The starting design, a nanobody, sat against a heavy-metal cation transporting ATPase from Bacillaceae, or what may be a single domain of it, and held on mainly through its CDR3 loop. All structures and binding outcomes described here came from computer prediction rather than measurement.

Target sequence: MKEMTIFIKEATSEQPVQTLETILMKMDGIERALVDIEDGEVKITYNENQLSQEQIFLRIKQSGMHPSDGGQ

Starting nanobody: QVQLVESGGGLVQPGGSLRLSCAASGIDFIIEAMGWYRQAPGKQRELVARSSSSGIIEYADSVKGRFTISRDNDKSTVYLQMNSLKPEDTAVYYCNIEYRLPGLGVVRKSWGQGTQVTVSS

The predicted pose of the binder on its target:
Amino acid sequence: MKEMTIFIKEATSEQPVQTLETILMKMDGIERALVDIEDGEVKITYNENQLSQEQIFLRIKQSGMHPSDGGQ
Amino acid sequence: QVQLVESGGGLVQPGGSLRLSCAASGIDFIIEAMGWYRQAPGKQRELVARSSSSGIIEYADSVKGRFTISRDNDKSTVYLQMNSLKPEDTAVYYCNIEYRLPGLGVVRKSWGQGTQVTVSS
């Protein structure tokens, strides 16, 4: 299991957060996710043998959201 | 949407006591944990106390024996009893909730607006 932290600017309002939750629940290999709705910080625990960080990032981006890796 | 309403902060002398309350309200949410964090000027927000719905309670070392977290699950409310207060406890205290919507597995973290606690003679 590994943890990644990303920031999703849309993940501070109800409908984008629900979209994100739906996306993550459908991905095999996601163990848990914690969304801070104050600033859009998302901490994802995943099985690195089933999913890569890049696959998670791409799937979120394909939904129309704008994830970043916290590189201010 | 979960709303947090904090109360109980204020100005108190060293050795005094305060009791913080935070009530969570909203439609169709499941509480995973509630707790208190604090932030003094120029410092990072730090955990003070956290109570999970599984029964795990965590305290910062600096408050053990002086602070007690408790919950009223029927009212979706968390309390922090602060005894033997010291000037170094001066901070903005934030209520924190970890919750999820029914049928969803992703946990959301949300914060109160904060309540000032000032310990000064």

Residues are numbered sequentially along each chain, without an antibody numbering scheme. CDR3 ran alongside a target strand, with Val107 making backbone hydrogen bonds to the target's Ala33 and Val35, and Lys109 to its Val35 and Ile37. The binder's Leu104, Val106 and Arg108 faced an adjacent helix, where Arg108 formed salt bridges with the target's Glu14 and Glu21. From the framework, Arg45 paired with the target's Glu38 and Trp111 hydrogen-bonded to its Asp36. Each mutant was compared with the parent sequence, meaning the best design up to that point.

The first mutant combined Leu104 to Phe with Lys109 to Gln, both in CDR3, and ranked far worse. No reliable binding arrangement emerged. Leu104 had rested on the target's Glu21 and Met25, and Lys109 on its Leu34 and Asp36. Losing a positive charge beside that aspartate may have mattered, but so may the added ring.

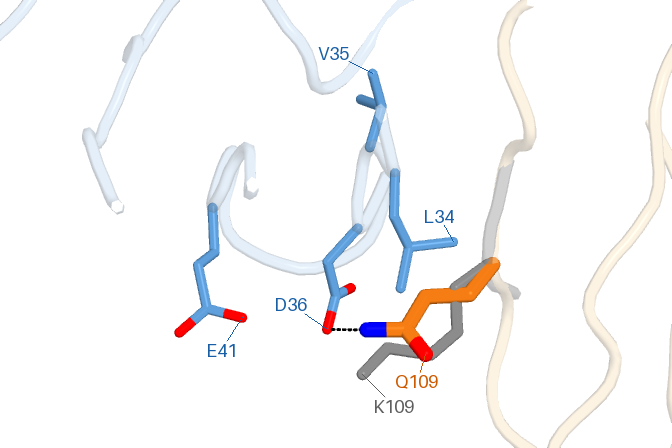
Lys109 to Gln near the target's Leu34, Val35 and Asp36, with the old side chain gray, the new one orange and target residues blue. Only one of the repeated predictions is pictured each time, with dashes for its possible hydrogen bonds; the text counts only contacts that most of the models share.

Val106 to Lys, made alone, was predicted to bind much worse, and the nanobody could no longer be placed with confidence. The valine had lain against the target's Glu21, Leu24 and Ala33, between helix and strand. Despite the nearby glutamate, this largely nonpolar spot probably made a charged amine costly to bury.

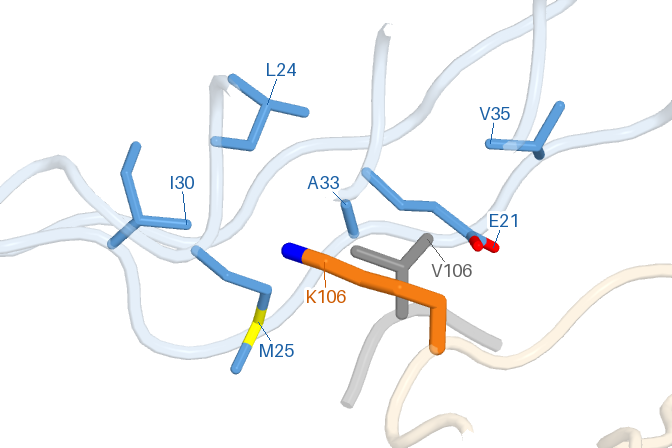
Val106 to Lys among the target's Glu21, Leu24, Met25 and Ala33.

With Val106 to Phe, the ranking stayed about the same. The ring kept the valine's partners and also reached the target's Met25, Ile30 and Arg32. The site evidently had room for a larger hydrophobic group, although the wider contact brought no predicted gain.

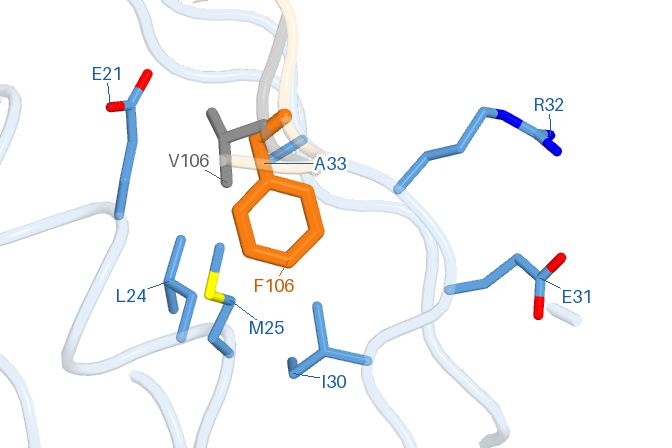
Val106 to Phe with the target's Glu21, Leu24, Met25, Ile30, Arg32 and Ala33.

Leu104 to Ile, Lys109 to His and Ser110 to Glu were together expected to hurt badly, and gave no dependable model of the complex. Ser110 had touched the target's Ile37. Removing a positive charge and adding a negative one near the target's Asp36 and Glu38 could have been unfavorable, though the changes were not separated.

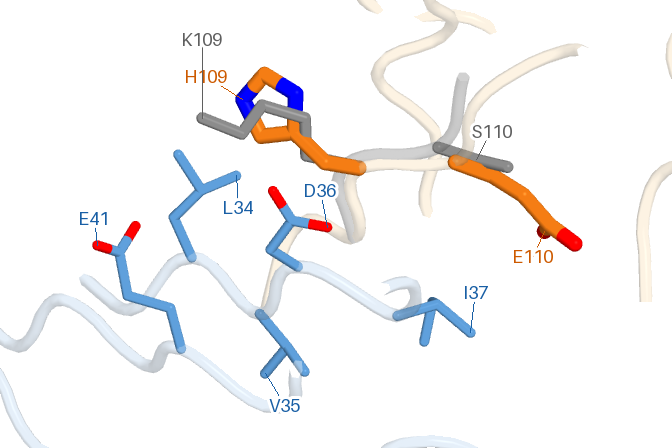
Lys109 to His and Ser110 to Glu beside the target's Leu34, Asp36 and Ile37.

The pairing of Leu104 to Ile with Val106 to Ile ranked better. Ile104 stayed on the target's Glu21 and Met25, while Ile106 kept Glu21 and Ala33 and traded Leu24 for Met25. These branched hydrophobic side chains may have fitted the helix more snugly, but neither could be credited alone. Both entered the parent sequence.

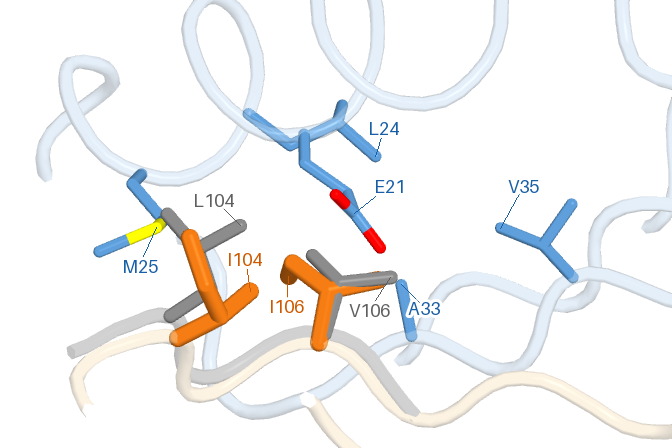
Val106 to Ile and Leu104 to Ile against the target's Glu21, Leu24, Met25 and Ala33.

In CDR2, Ile56 to Ser made no appreciable difference to predicted binding. Neither residue had lasting contact with the target. A hydrogen bond appeared elsewhere, between the binder's Gln1 and the target's Glu14, but the parent sequence was retained.

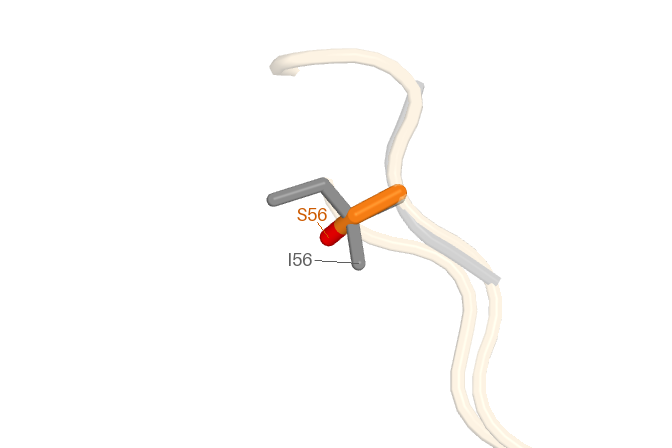
Ile56 to Ser, with no target residue near enough to be drawn.

A mutant carrying Gly103 to Ser, Val107 to Tyr and Lys109 to His ranked far below the parent sequence. Its position on the target was uncertain. Gly103 had only grazed the target's Met25, whereas Val107 and Lys109 had paired with the strand and flanked its Leu34. Rings at both positions might have disturbed that pairing.

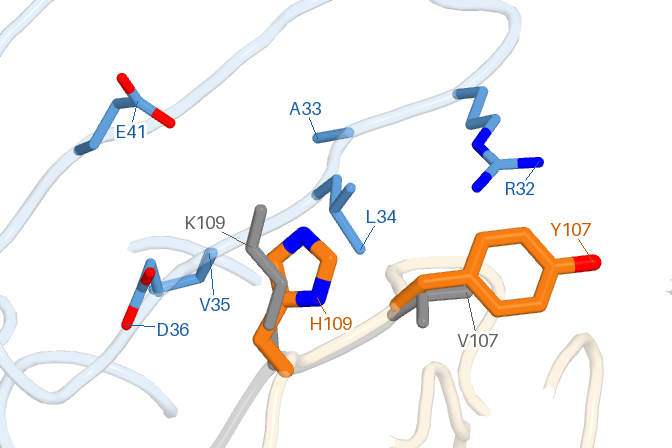
Lys109 to His and Val107 to Tyr along the target's Ala33, Leu34, Val35 and Asp36.

Predicted binding fell sharply with Ile104 to Lys, Val107 to Trp and Lys109 to Phe, and no convincing complex was found. The changes put a charge where isoleucine had met the target's Met25, and large rings on either side of its Leu34. Every mutant that replaced Lys109 had fared badly, though always with other changes present.

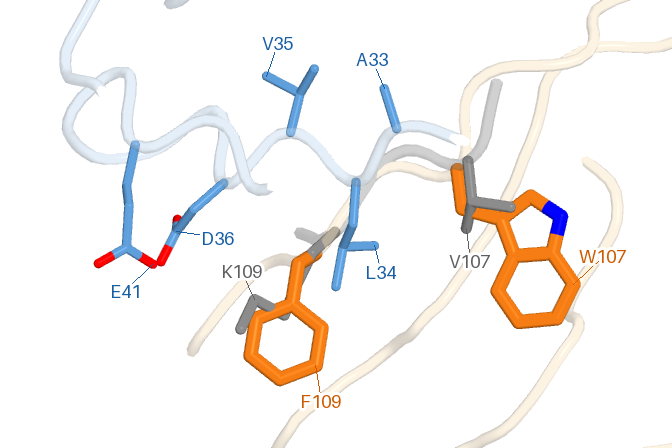
Lys109 to Phe and Val107 to Trp by the target's Ala33, Leu34, Val35 and Asp36.

Ile104 to Lys with Ser110 to Thr ranked worse. Lys104 still lay on the target's Glu21 and Met25, and Thr110 on its Ile37, so the contacts did not explain the decline. The lysine formed no salt bridge with Glu21 and may have been a poorer partner for methionine, but the threonine could also have contributed.

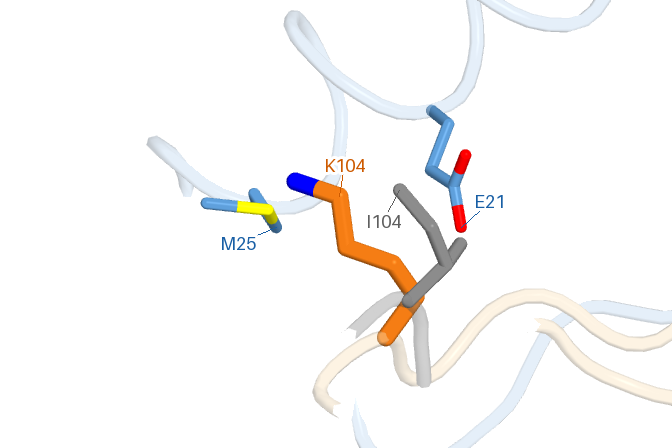
Ile104 to Lys next to the target's Glu21 and Met25.

Combining Glu32 to Pro in CDR1, Ile56 to Ser in CDR2 and Val107 to Ile in CDR3 was expected to hurt greatly. The binding mode became indeterminate. Of the original residues, only Val107 had steadily touched the target, and Ser56 had been neutral alone. Proline restricts the backbone and might have distorted the nanobody itself, an untested possibility.

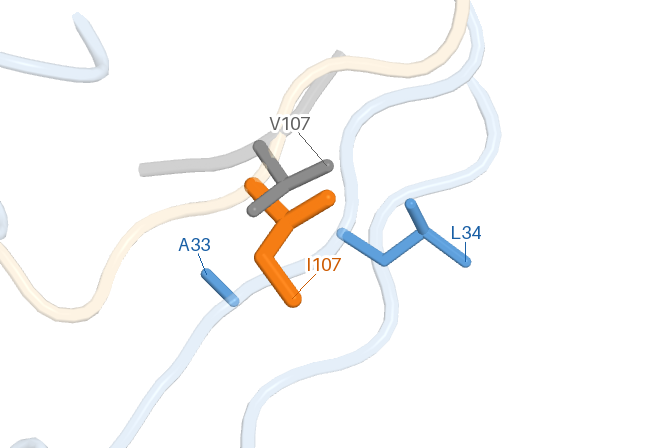
Val107 to Ile beside the target's Ala33 and Leu34.

Ser110 to Gly left the ranking essentially unchanged. Contact with the target's Ile37 dwindled to a light touch, which suggested that the small serine side chain had contributed little. The parent sequence kept the serine.

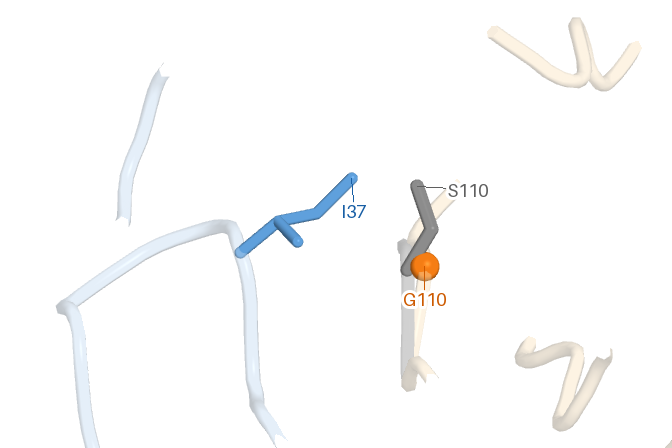
Ser110 to Gly near the target's Ile37.

Arg108 to Tyr was predicted to bind far worse. The tyrosine packed against the target's Glu14 and Val17 and hydrogen-bonded to the Glu14 backbone, but the salt bridges to Glu14 and Glu21 were gone. The binder's Tyr99 gained a hydrogen bond to Glu14, while its Ile104 and Ile106 came away from the target's Met25. The rigid ring may have shifted the loop without making up for the lost charge pairing.

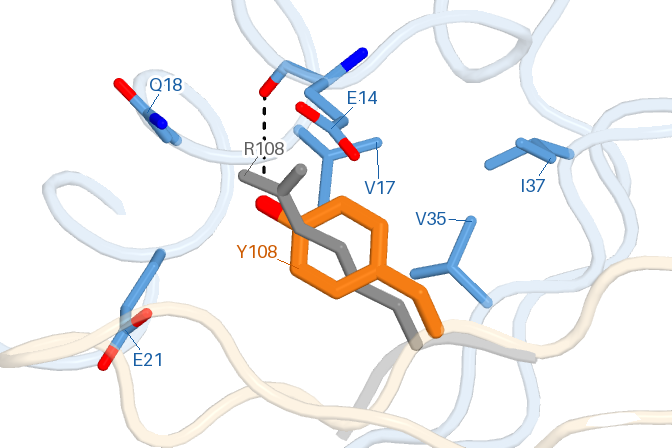
Arg108 to Tyr among the target's Glu14, Val17, Glu21 and Ile37.

Gly105 to Gln, Val107 to Ile and Ser110 to Trp together ranked better. Gln105 only brushed the target's Met25, as glycine had, and Ile107 preserved the strand pairing and the contact with Leu34. Trp110 extended across the target's Ile37 to Glu38. That broader coverage was a plausible source of the gain, although no mutant isolated it. All three changes were carried forward.

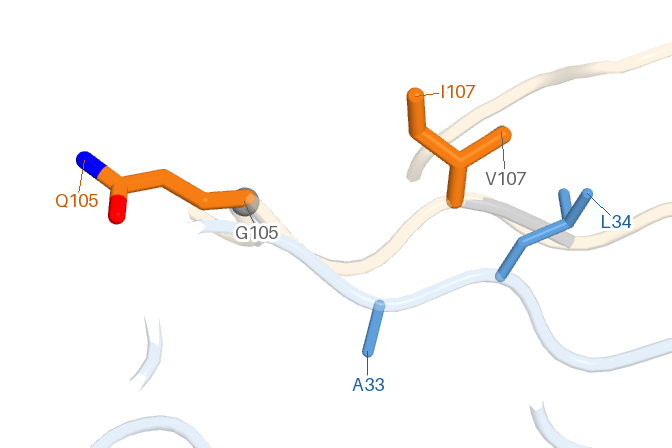
Val107 to Ile and Gly105 to Gln, shown with the target's Ala33 and Leu34.

The CDR3 changes Leu101 to Phe, Gly103 to Ser and Arg108 to Gln ranked much worse, leaving no trustworthy placement. Leu101 and Gly103 had been only marginally involved, whereas Arg108 had paired with the target's glutamates and lain on its Val17 and Ile37. Glutamine offers neither a charge nor much nonpolar surface, which may have been part of the cost.

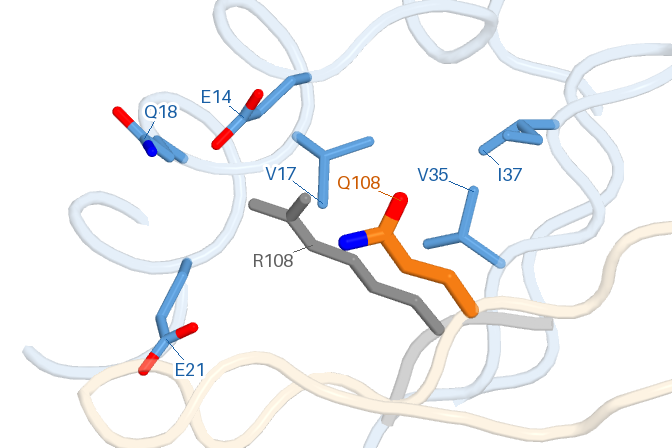
Arg108 to Gln with the target's Glu14, Val17, Glu21 and Ile37.

On its own, Arg108 to Val was expected to hurt severely. Valine retained the target's Ile37 but lost Glu14, Val17 and Glu21. New contacts from the binder's Tyr99, Leu101 and Ile106, to the target's Glu14, Gln18 and Leu20 respectively, did not compensate. The side chain was probably too short to span the space the arginine had occupied.

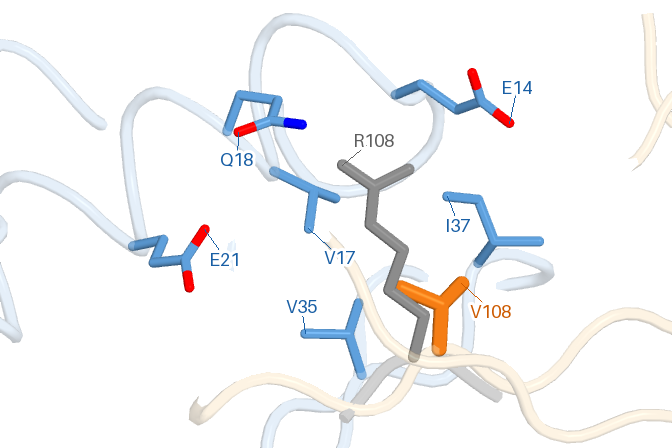
Arg108 to Val amid the target's Glu14, Val17, Glu21 and Ile37.

Arg108 to Ile was predicted to bind better and joined the parent sequence. It too gave up the salt bridges, but with one more carbon than valine it reached the target's Glu14 and Val17 as well as Ile37. The binder's Gln1 and Tyr99 settled on Glu14, while Ile104 lost the target's Met25 and Ile106 lost its Leu24. A hydrogen bond from Tyr99 to Glu14 formed, as it had with tyrosine and valine at 108, so it could not by itself explain the gain. More likely, a well-fitted aliphatic group could outweigh the lost charge pairing where a shorter one or a ring could not.

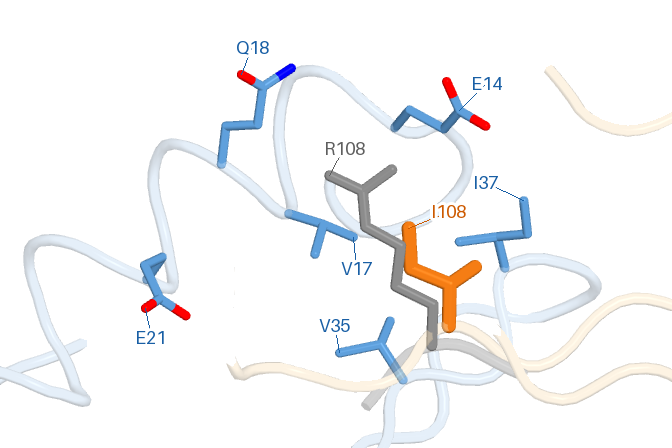
Arg108 to Ile surrounded by the target's Glu14, Val17, Glu21 and Ile37.

A mutant with Ile107 to Phe and Trp110 to Phe ranked worse. Phe107 maintained the backbone hydrogen bonds and added the target's Arg32 to its contact with Leu34, but Phe110 covered Ile37 without reaching Glu38. The binder's Gln1 also left the target's Glu14, and Ile106 left its Val35. Either the smaller ring at 110 or the added bulk at 107 could have loosened the fit.

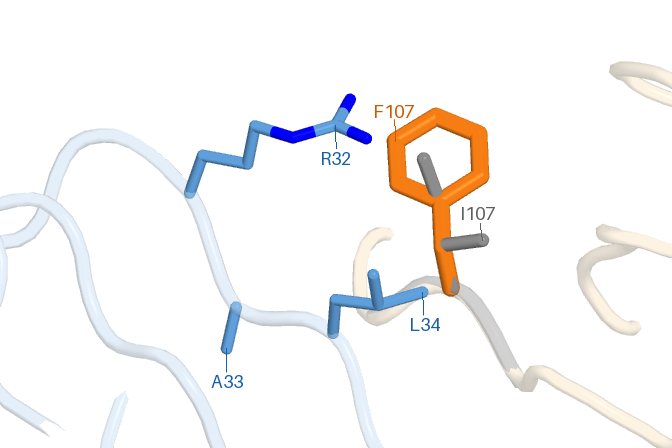
Ile107 to Phe alongside the target's Arg32, Ala33 and Leu34.

Tyr99 to Ser plus Leu101 to Phe was predicted to bind far worse. Serine lost the tyrosine's hydrogen bond and packing with the target's Glu14, and Phe101 lay on Gln18 and Glu21 where leucine had met Glu14 and Gln18. The binder's Gln1, Ile104 and Ile106 also shed helix contacts, although Ile106 regained the target's Leu24. Uncovering Glu14 was a likely cause, and both changes took part in it.

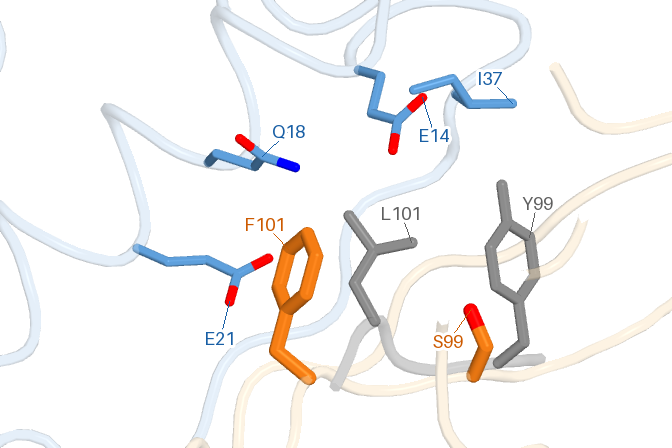
Leu101 to Phe and Tyr99 to Ser near the target's Glu14, Gln18, Glu21 and Ile37.

Ile106 to Leu with Ile108 to Phe ranked far worse and yielded no credible bound structure. Ile106 had nestled among the target's Val17, Leu20, Glu21, Met25, Ala33 and Val35, with Ile108 alongside on Glu14, Val17 and Ile37. A poor fit for the ring would agree with the earlier tyrosine result at 108, though the leucine's different branching may have counted too.

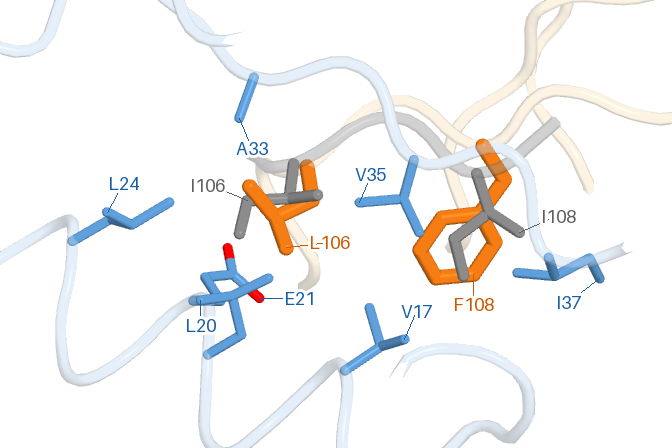
Ile106 to Leu and Ile108 to Phe among the target's Val17, Leu20, Leu24, Val35 and Ile37.

The best design overall was the one completed by Arg108 to Ile. It differed from the start in carrying Ile104, Gln105, Ile106, Ile107, Ile108 and Trp110. It ranked far better than the starting nanobody, and its interface was predicted with confidence.

Final nanobody: QVQLVESGGGLVQPGGSLRLSCAASGIDFIIEAMGWYRQAPGKQRELVARSSSSGIIEYADSVKGRFTISRDNDKSTVYLQMNSLKPEDTAVYYCNIEYRLPGIQIIIKWWGQGTQVTVSS

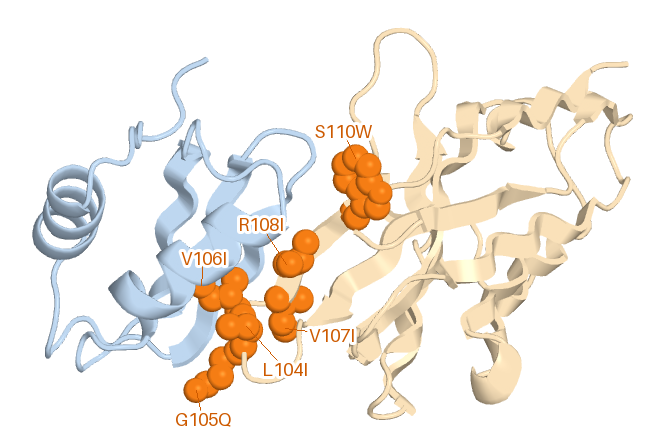
The whole final complex, with the target pale blue, the binder pale orange and side chains that differ from the start as orange spheres.

For this target, the predictions favored a CDR3 that paired its backbone with Ala33, Val35 and Ile37 and filled the space between strand and helix with hydrophobic side chains. Binder positions 106 and 108 were central. Position 106 suited a nonpolar residue, with isoleucine in the best design and phenylalanine tolerated earlier. Position 108 was more selective, preferring isoleucine even to a salt-bridging arginine.

Around that core, the favored design had branched aliphatic residues at 104 and 107, tryptophan at 110 over the target's Ile37 and Glu38, and Tyr99 and Leu101 covering its Glu14. The binder's Lys109, Arg45 and Trp111 remained against the acidic Asp36 and Glu38, although their individual worth was never isolated. The predictions argued most directly against lysine at 106 and against valine or tyrosine at 108. On the weaker evidence of combined changes, they also discouraged lysine at 104, aromatic rings at 107, and replacing Tyr99, Leu101 or Lys109.